The target is Imm6, an immunity protein from Actinomycetes, and the sequence shown may be one domain of it. The site spans helices, strands and loops, and mixes acidic side chains with aromatic and aliphatic ones. The binder is a nanobody (VHH).

Target sequence: MSYDLAVWEGSKPADDVIAGEVLTQLYDRYIDTEEEFPPSPRIAEYVAGLLARWVDLTEDEEDTSPWSTGPLIGEASGPFIYFPMRYSMAEEASAYAADLAASMGLVCYDPQARLLRP

Starting nanobody: DVQLVESGGGLVQPGGSLRLSCVASGFTVSSHTMGWVRQAPGKGLEWVSDIRPNGATHYADSVKGRFAISRDNAKNTLYLQMNRLKPEDTAVYYCARHSFEVRVFGTLDGGIAGQGTQVTVSS

Computed backbone of the complex, before any changes:
Amino acid sequence: MSYDLAVWEGSKPADDVIAGEVLTQLYDRYIDTEEEFPPSPRIAEYVAGLLARWVDLTEDEEDTSPWSTGPLIGEASGPFIYFPMRYSMAEEASAYAADLAASMGLVCYDPQARLLRP
Amino acid sequence: DVQLVESGGGLVQPGGSLRLSCVASGFTVSSHTMGWVRQAPGKGLEWVSDIRPNGATHYADSVKGRFAISRDNAKNTLYLQMNRLKPEDTAVYYCARHSFEVRVFGTLDGGIAGQGTQVTVSS
């Protein structure tokens, strides 16, 4: 089982339902495509902030990182990232990820709860 | 017509290996997130692994380090190499073209799956 978050650049959607629709559009545009989009500077900065708290999976020799895929930047595409974390560590990791996104003016959506965070 | 056909299942002893195959027709596997889900007897669907168009792979914690997903784009085929199999891996395995919702909710709503192939791990 995986705990996932979506984070993107842009205006905050008007409500949680619209946010879910935006997630689907961004996922189809940036993830479910053979077209390659380099991570934007803002999303790359966001990923660096995630990795400042816990090491990337590719460097996690002690098995302490909540990031369940590596390299984590590989989950980013353009202004968008959709990334998994270990379910057992997700409470703390998702809270950190959502707070970081908010501090950087990014949109964070939690598909498990089907709501924007915060 | 879009179709996914799984094969490669069977009976294997604990610690054994199997390689599952999934041949796709009607679409190109490299253009979509493709994955494997499984259903143990009396249980709901469980997401196992997927691979994105860009080649990024993801695994459920229960199979990480033991299973490897791959694809052969020339053959339009998805694979799941399963090593160090445990009785808990006993399930019908489905190849799927799916969205992020299968990872989060364990449903294939809006996705496409084949008929499945049975894997039984038993001494």

Residues are numbered sequentially along each chain, without an antibody scheme. Every structure here, and every gain, loss or lack of change in binding, is estimated by computation rather than measured. Each candidate is built on and compared with the best design so far, called the parent.

At the start, the nanobody's first binding loop, CDR1, meets target D32 and E34. In CDR2, R52 forms a salt bridge with target E75. In CDR3, F100 rests on a largely hydrophobic patch and R103 pairs with target D4.

Q: What does P53K, in the binder's CDR2, do?

A: Predicted affinity falls. The proline lies against target D32 and T33, whereas the lysine candidate cannot be placed reliably on the target. A positive charge might seem suited to this acidic loop, but proline's compact, rigid ring may matter more.

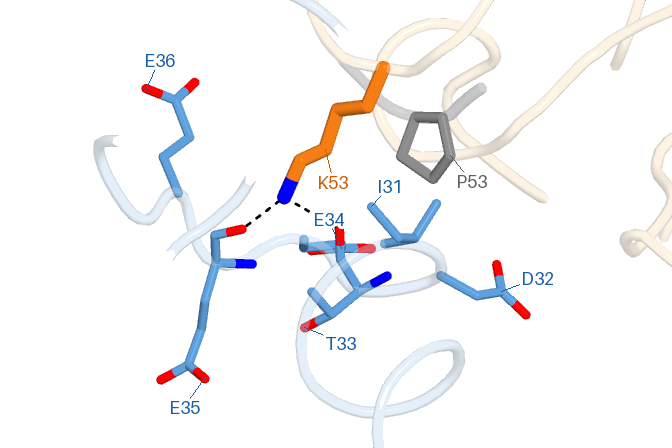
P53K near target D32, T33 and E34, with the old side chain in gray, the new one in orange and target residues in blue. The close-ups each come from a single predicted structure, whose polar contacts are dashed; the discussion ignores those that don't recur across predictions.

Q: How does P53Y fare at the same binder position?

A: Computed binding goes down. No dependable arrangement emerges to show what replaces the proline's contacts with target D32 and T33. Lysine and tyrosine are chemically very different, which suggests that losing the proline is itself the cost.

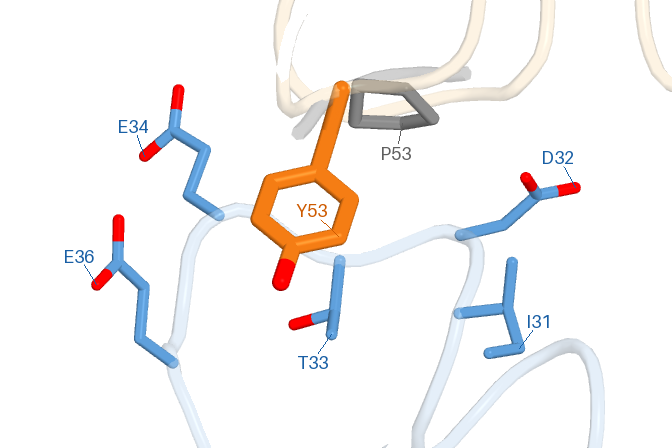
P53Y beside target I31, D32, T33, E34 and E36.

Q: What follows from A56N, further along CDR2?

A: The modelled interface improves. Alanine only grazes target E75, while asparagine hydrogen-bonds to that residue and to the backbone of target G74. A neutral amide seems to use polar partners that a methyl group cannot. A56N is carried forward.

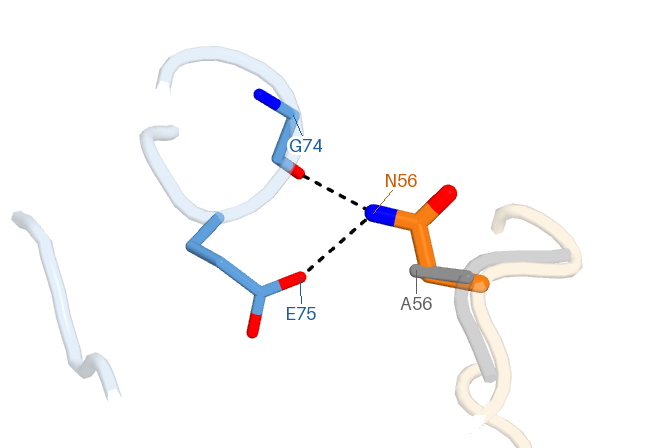
A56N with target G74 and E75.

Q: What is the effect of H58R, at the end of CDR2?

A: Predicted binding is greatly reduced. The histidine fits against target T69, E75 and P84 and hydrogen-bonds to E75. With arginine, the binder's placement is uncertain. Although its charge complements glutamate, the long side chain may not fit where the small ring does.

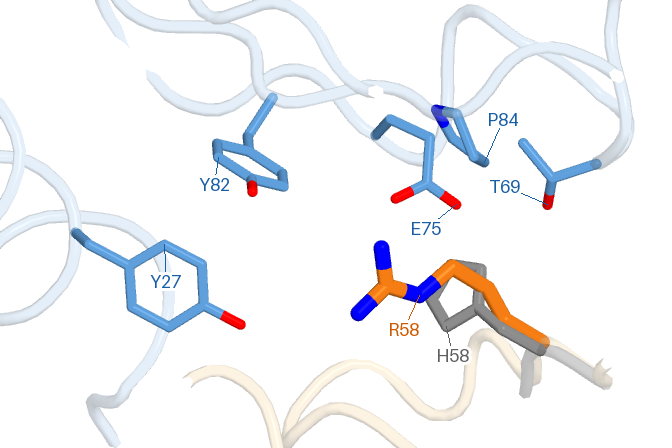
H58R among target Y27, T69, E75, Y82 and P84.

Q: What happens when the binder takes P53L and H58Y together?

A: The predicted effect is strongly negative. In the parent, P53 touches target I31, D32 and T33, and H58 has its hydrogen bond to target E75. The candidate yields no trustworthy complex. Added bulk could disturb either spot, but the two effects cannot be separated.

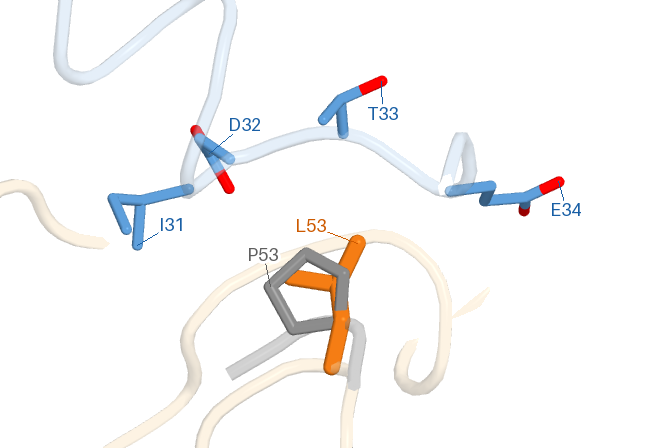
P53L next to target I31, D32, T33 and E34.

Q: How does P53Y do when paired with F105W in CDR3?

A: The modelled interface deteriorates. Y53 leans on target E36 instead of I31, D32 and T33. The phenylalanine lies against target P111, Q112 and R114, while tryptophan keeps R114 and hydrogen-bonds to the P111 backbone.

Elsewhere, binder R52 and D61 gain hydrogen bonds to the target backbone, but binder S30 loses its bond to target E34, and binder T33 loses bonds to target Y27 and D32. The losses in CDR1 may outweigh the gains.

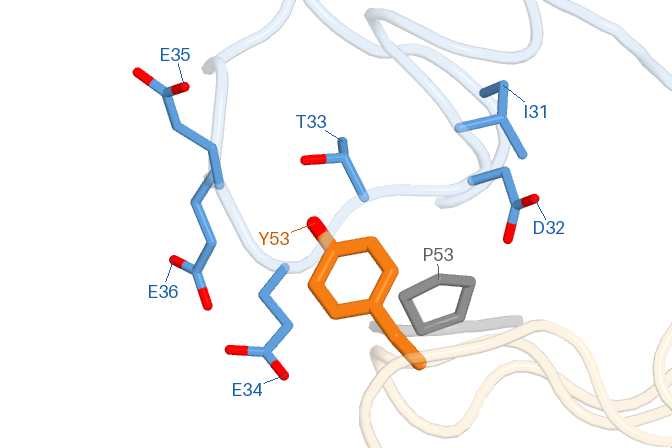
P53Y along the target stretch from I31 to E36.

Q: What comes of two CDR3 replacements, F100Y and R103Y?

A: Predicted affinity falls. Y100 keeps the phenylalanine's contacts with target Y27 and Y82 but loses L23 and P111. Y103 finds no stable partner, giving up the arginine's salt bridge with target D4 and its contact with S2. Binder V104 also leaves target D4. Lost packing, lost charge pairing or both could be responsible.

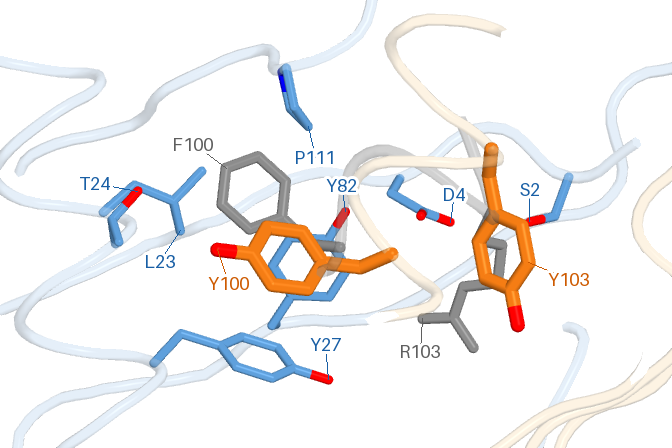
F100Y and R103Y with target S2, D4, L23, Y27, Y82 and P111.

Q: What does the binder replacement R103H do alone?

A: Predicted binding is reduced. Histidine hydrogen-bonds to target D4, but the salt bridge and the contact with target S2 are gone. Binder T33 also loses its bond to target Y27, and binder R52 its packing against target E75. A shorter, mostly neutral side chain is probably a poorer partner for aspartate.

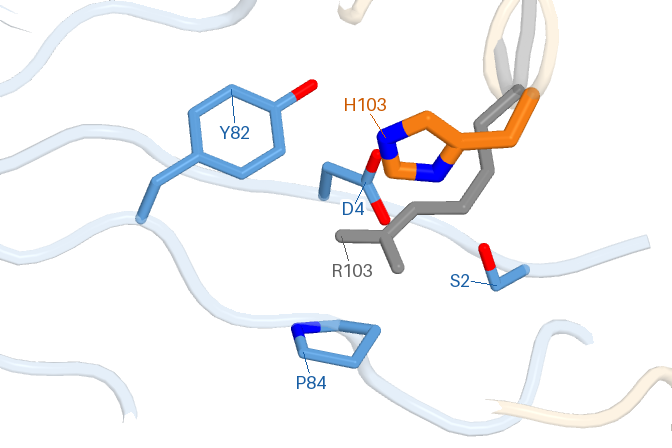
R103H near target S2, D4, Y82 and P84.

Q: How does the parent respond to N56D in CDR2?

A: Computed binding goes down sharply. Asparagine bonds to target E75 and the G74 backbone, while the aspartate candidate has no well-defined position on the target. Aspartate is about the same size, but it lacks the amide's hydrogen-bond donor and would probably be repelled by E75.

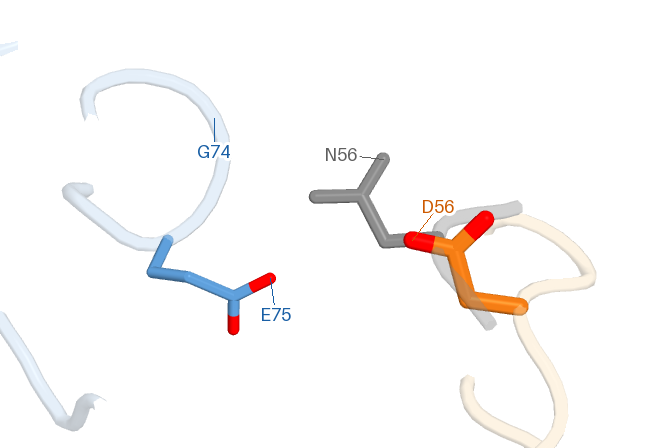
N56D beside target G74 and E75.

Q: What about S31Y, in the binder's CDR1?

A: Its predicted effect is negative. Serine and tyrosine both rest against target E34, so the ring finds no new partner. In CDR3, V104 loses contact with target D4, and F105 with target Q112. The local contacts do not explain these distant losses.

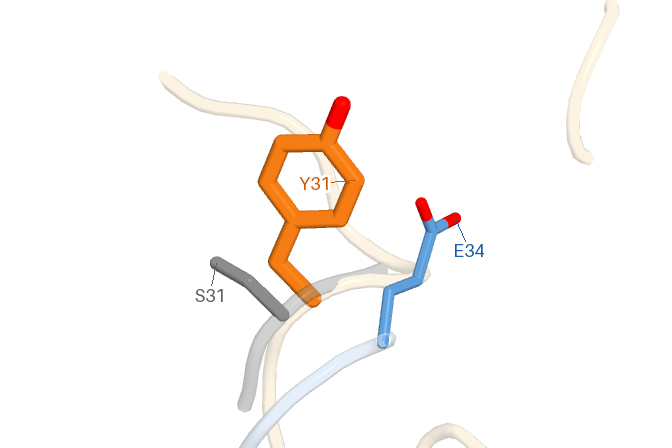
S31Y with target E34.

Q: What happens with F100W in CDR3?

A: Predicted affinity rises. Tryptophan keeps the phenylalanine's packing against target L23, Y27, Y82 and P111 and adds a hydrogen bond to target T24. The indole offers a broad nonpolar face and an NH donor, which appears to suit a hydrophobic patch with a polar edge. Binder R103 loses contact with target S2, and binder F105 with target Q112, yet this candidate becomes the parent.

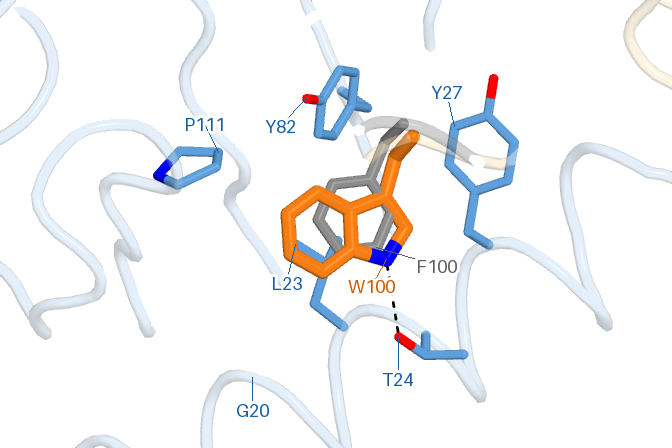
F100W among target L23, T24, Y27, Y82 and P111.

Q: What is the result of T33V in CDR1 together with R52K in CDR2?

A: The modelled interface deteriorates markedly. In the parent, the threonine hydrogen-bonds to target Y27 and D32. The arginine lies on target I31, forms the E75 salt bridge and bonds to the backbone of target E75 and Y82. The candidate cannot be positioned with confidence. Lysine keeps the charge but lacks arginine's branched set of donors, a plausible cause that this pair does not isolate.

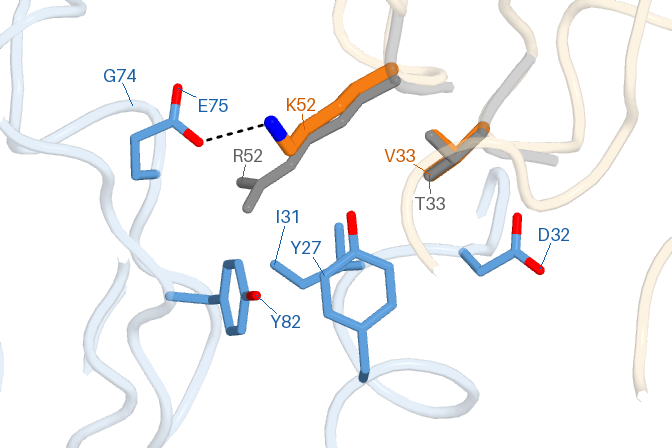
R52K and T33V with target Y27, I31, D32, G74, E75 and Y82.

Q: What is the result of T33V in CDR1 together with N54K in CDR2?

A: Computed binding goes up. Valine trades the threonine's side-chain hydrogen bonds for packing against target Y27, I31 and D32, and its backbone still bonds to D32. Lysine retains the asparagine's bond to the target G74 backbone and also reaches the backbone of A76. Binder S31 gains a hydrogen bond to target E34, and binder P53 shifts from target I31 and D32 toward E34.

The nonpolar fit, the longer reach or both may help, and both replacements are carried forward. Since valine is accommodated here, R52K looks the likelier problem in the previous candidate.

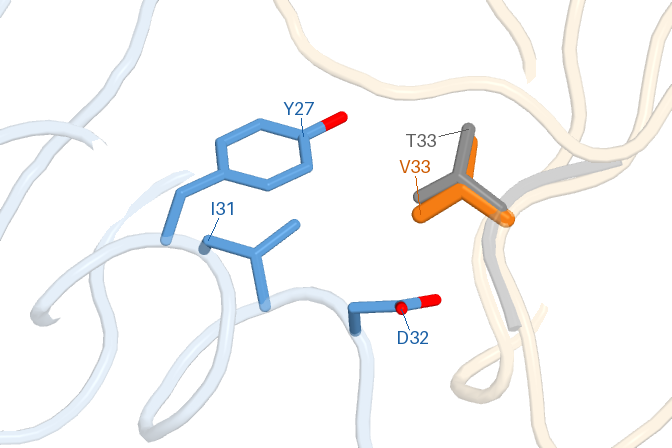
T33V against target Y27, I31 and D32.

Q: How do R103P and F105Y, both in CDR3, affect the design?

A: Predicted affinity falls steeply. The arginine lies against target D4 and Y82 and pairs with D4's charge, whereas proline makes no lasting contact. The phenylalanine rests on target R114, but tyrosine merely brushes target M1. Contacts shift elsewhere too, with binder K54 and D61 losing bonds to the backbones of target G74 and M1, respectively. Proline removes the charge and may reshape the loop, though the tyrosine could share the blame.

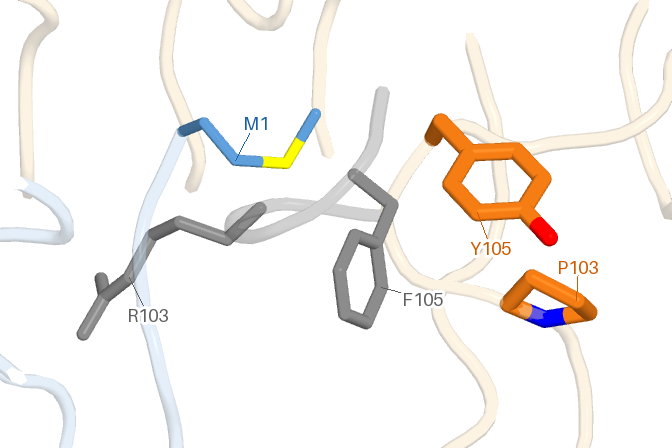
R103P and F105Y near target M1, with the old binder laid onto the new pose.

Q: What does W100N do in CDR3?

A: Predicted binding is reduced. Asparagine still touches target L23, Y27 and Y82, but lacks the tryptophan's contact with P111 and hydrogen bond to T24. Binder V104 regains target D4, while binder D61 loses its backbone bond to target M1. A small polar group probably covers this patch less well than an indole.

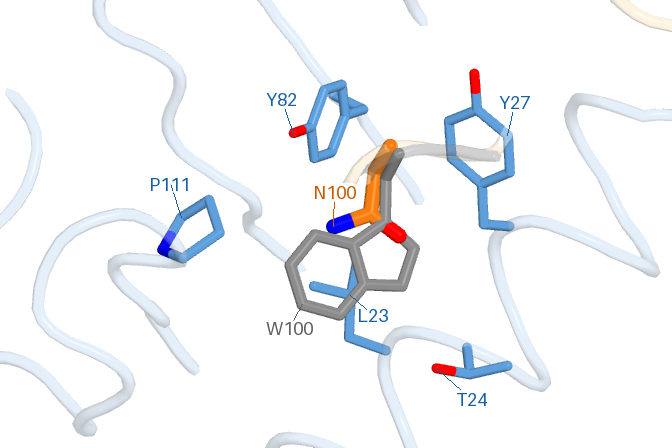
W100N among target L23, T24, Y27, Y82 and P111.

The best design overall carries T33V, N54K, A56N and F100W. Its predicted binding is greatly improved over the start, and its interface is modelled with confidence.

Final nanobody: DVQLVESGGGLVQPGGSLRLSCVASGFTVSSHVMGWVRQAPGKGLEWVSDIRPKGNTHYADSVKGRFAISRDNAKNTLYLQMNRLKPEDTAVYYCARHSWEVRVFGTLDGGIAGQGTQVTVSS

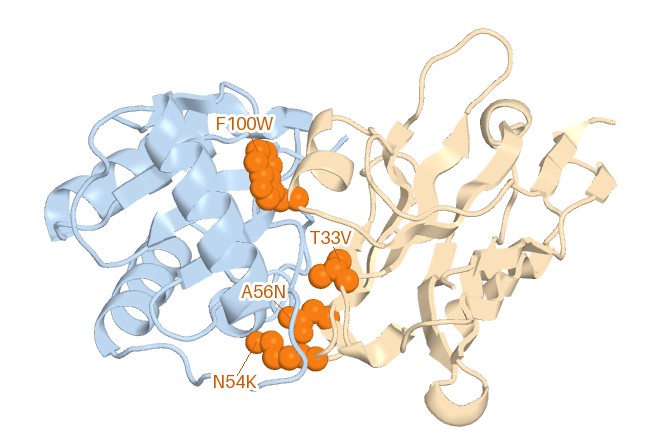
The whole final complex, with the target in pale blue, the binder in pale orange and the side chains that differ from the start as orange spheres.

The predictions favor a binder that meets this target's acidic residues and exposed backbone with hydrogen-bond donors and well-placed positive charges. Around target E75, that means arginine at binder position 52, a neutral amide at 56 and histidine at 58. Target D4 is best served by arginine at binder position 103. The patch formed by target L23, Y27, Y82 and P111 favors tryptophan at binder position 100, a large aromatic that also bonds to target T24. Binder V33 and K54 are favored as a pair, supplying compact nonpolar packing and bonds to the target backbone, while binder F105 rests on target R114.

On the binder, the predictions argue against swapping P53 for a larger residue, putting an acid at 56, enlarging H58 or S31, removing the charge at 103, or placing a small polar residue at 100. Positive charge alone does not appear sufficient on this acidic surface, since the side chain must also suit the shape of its position.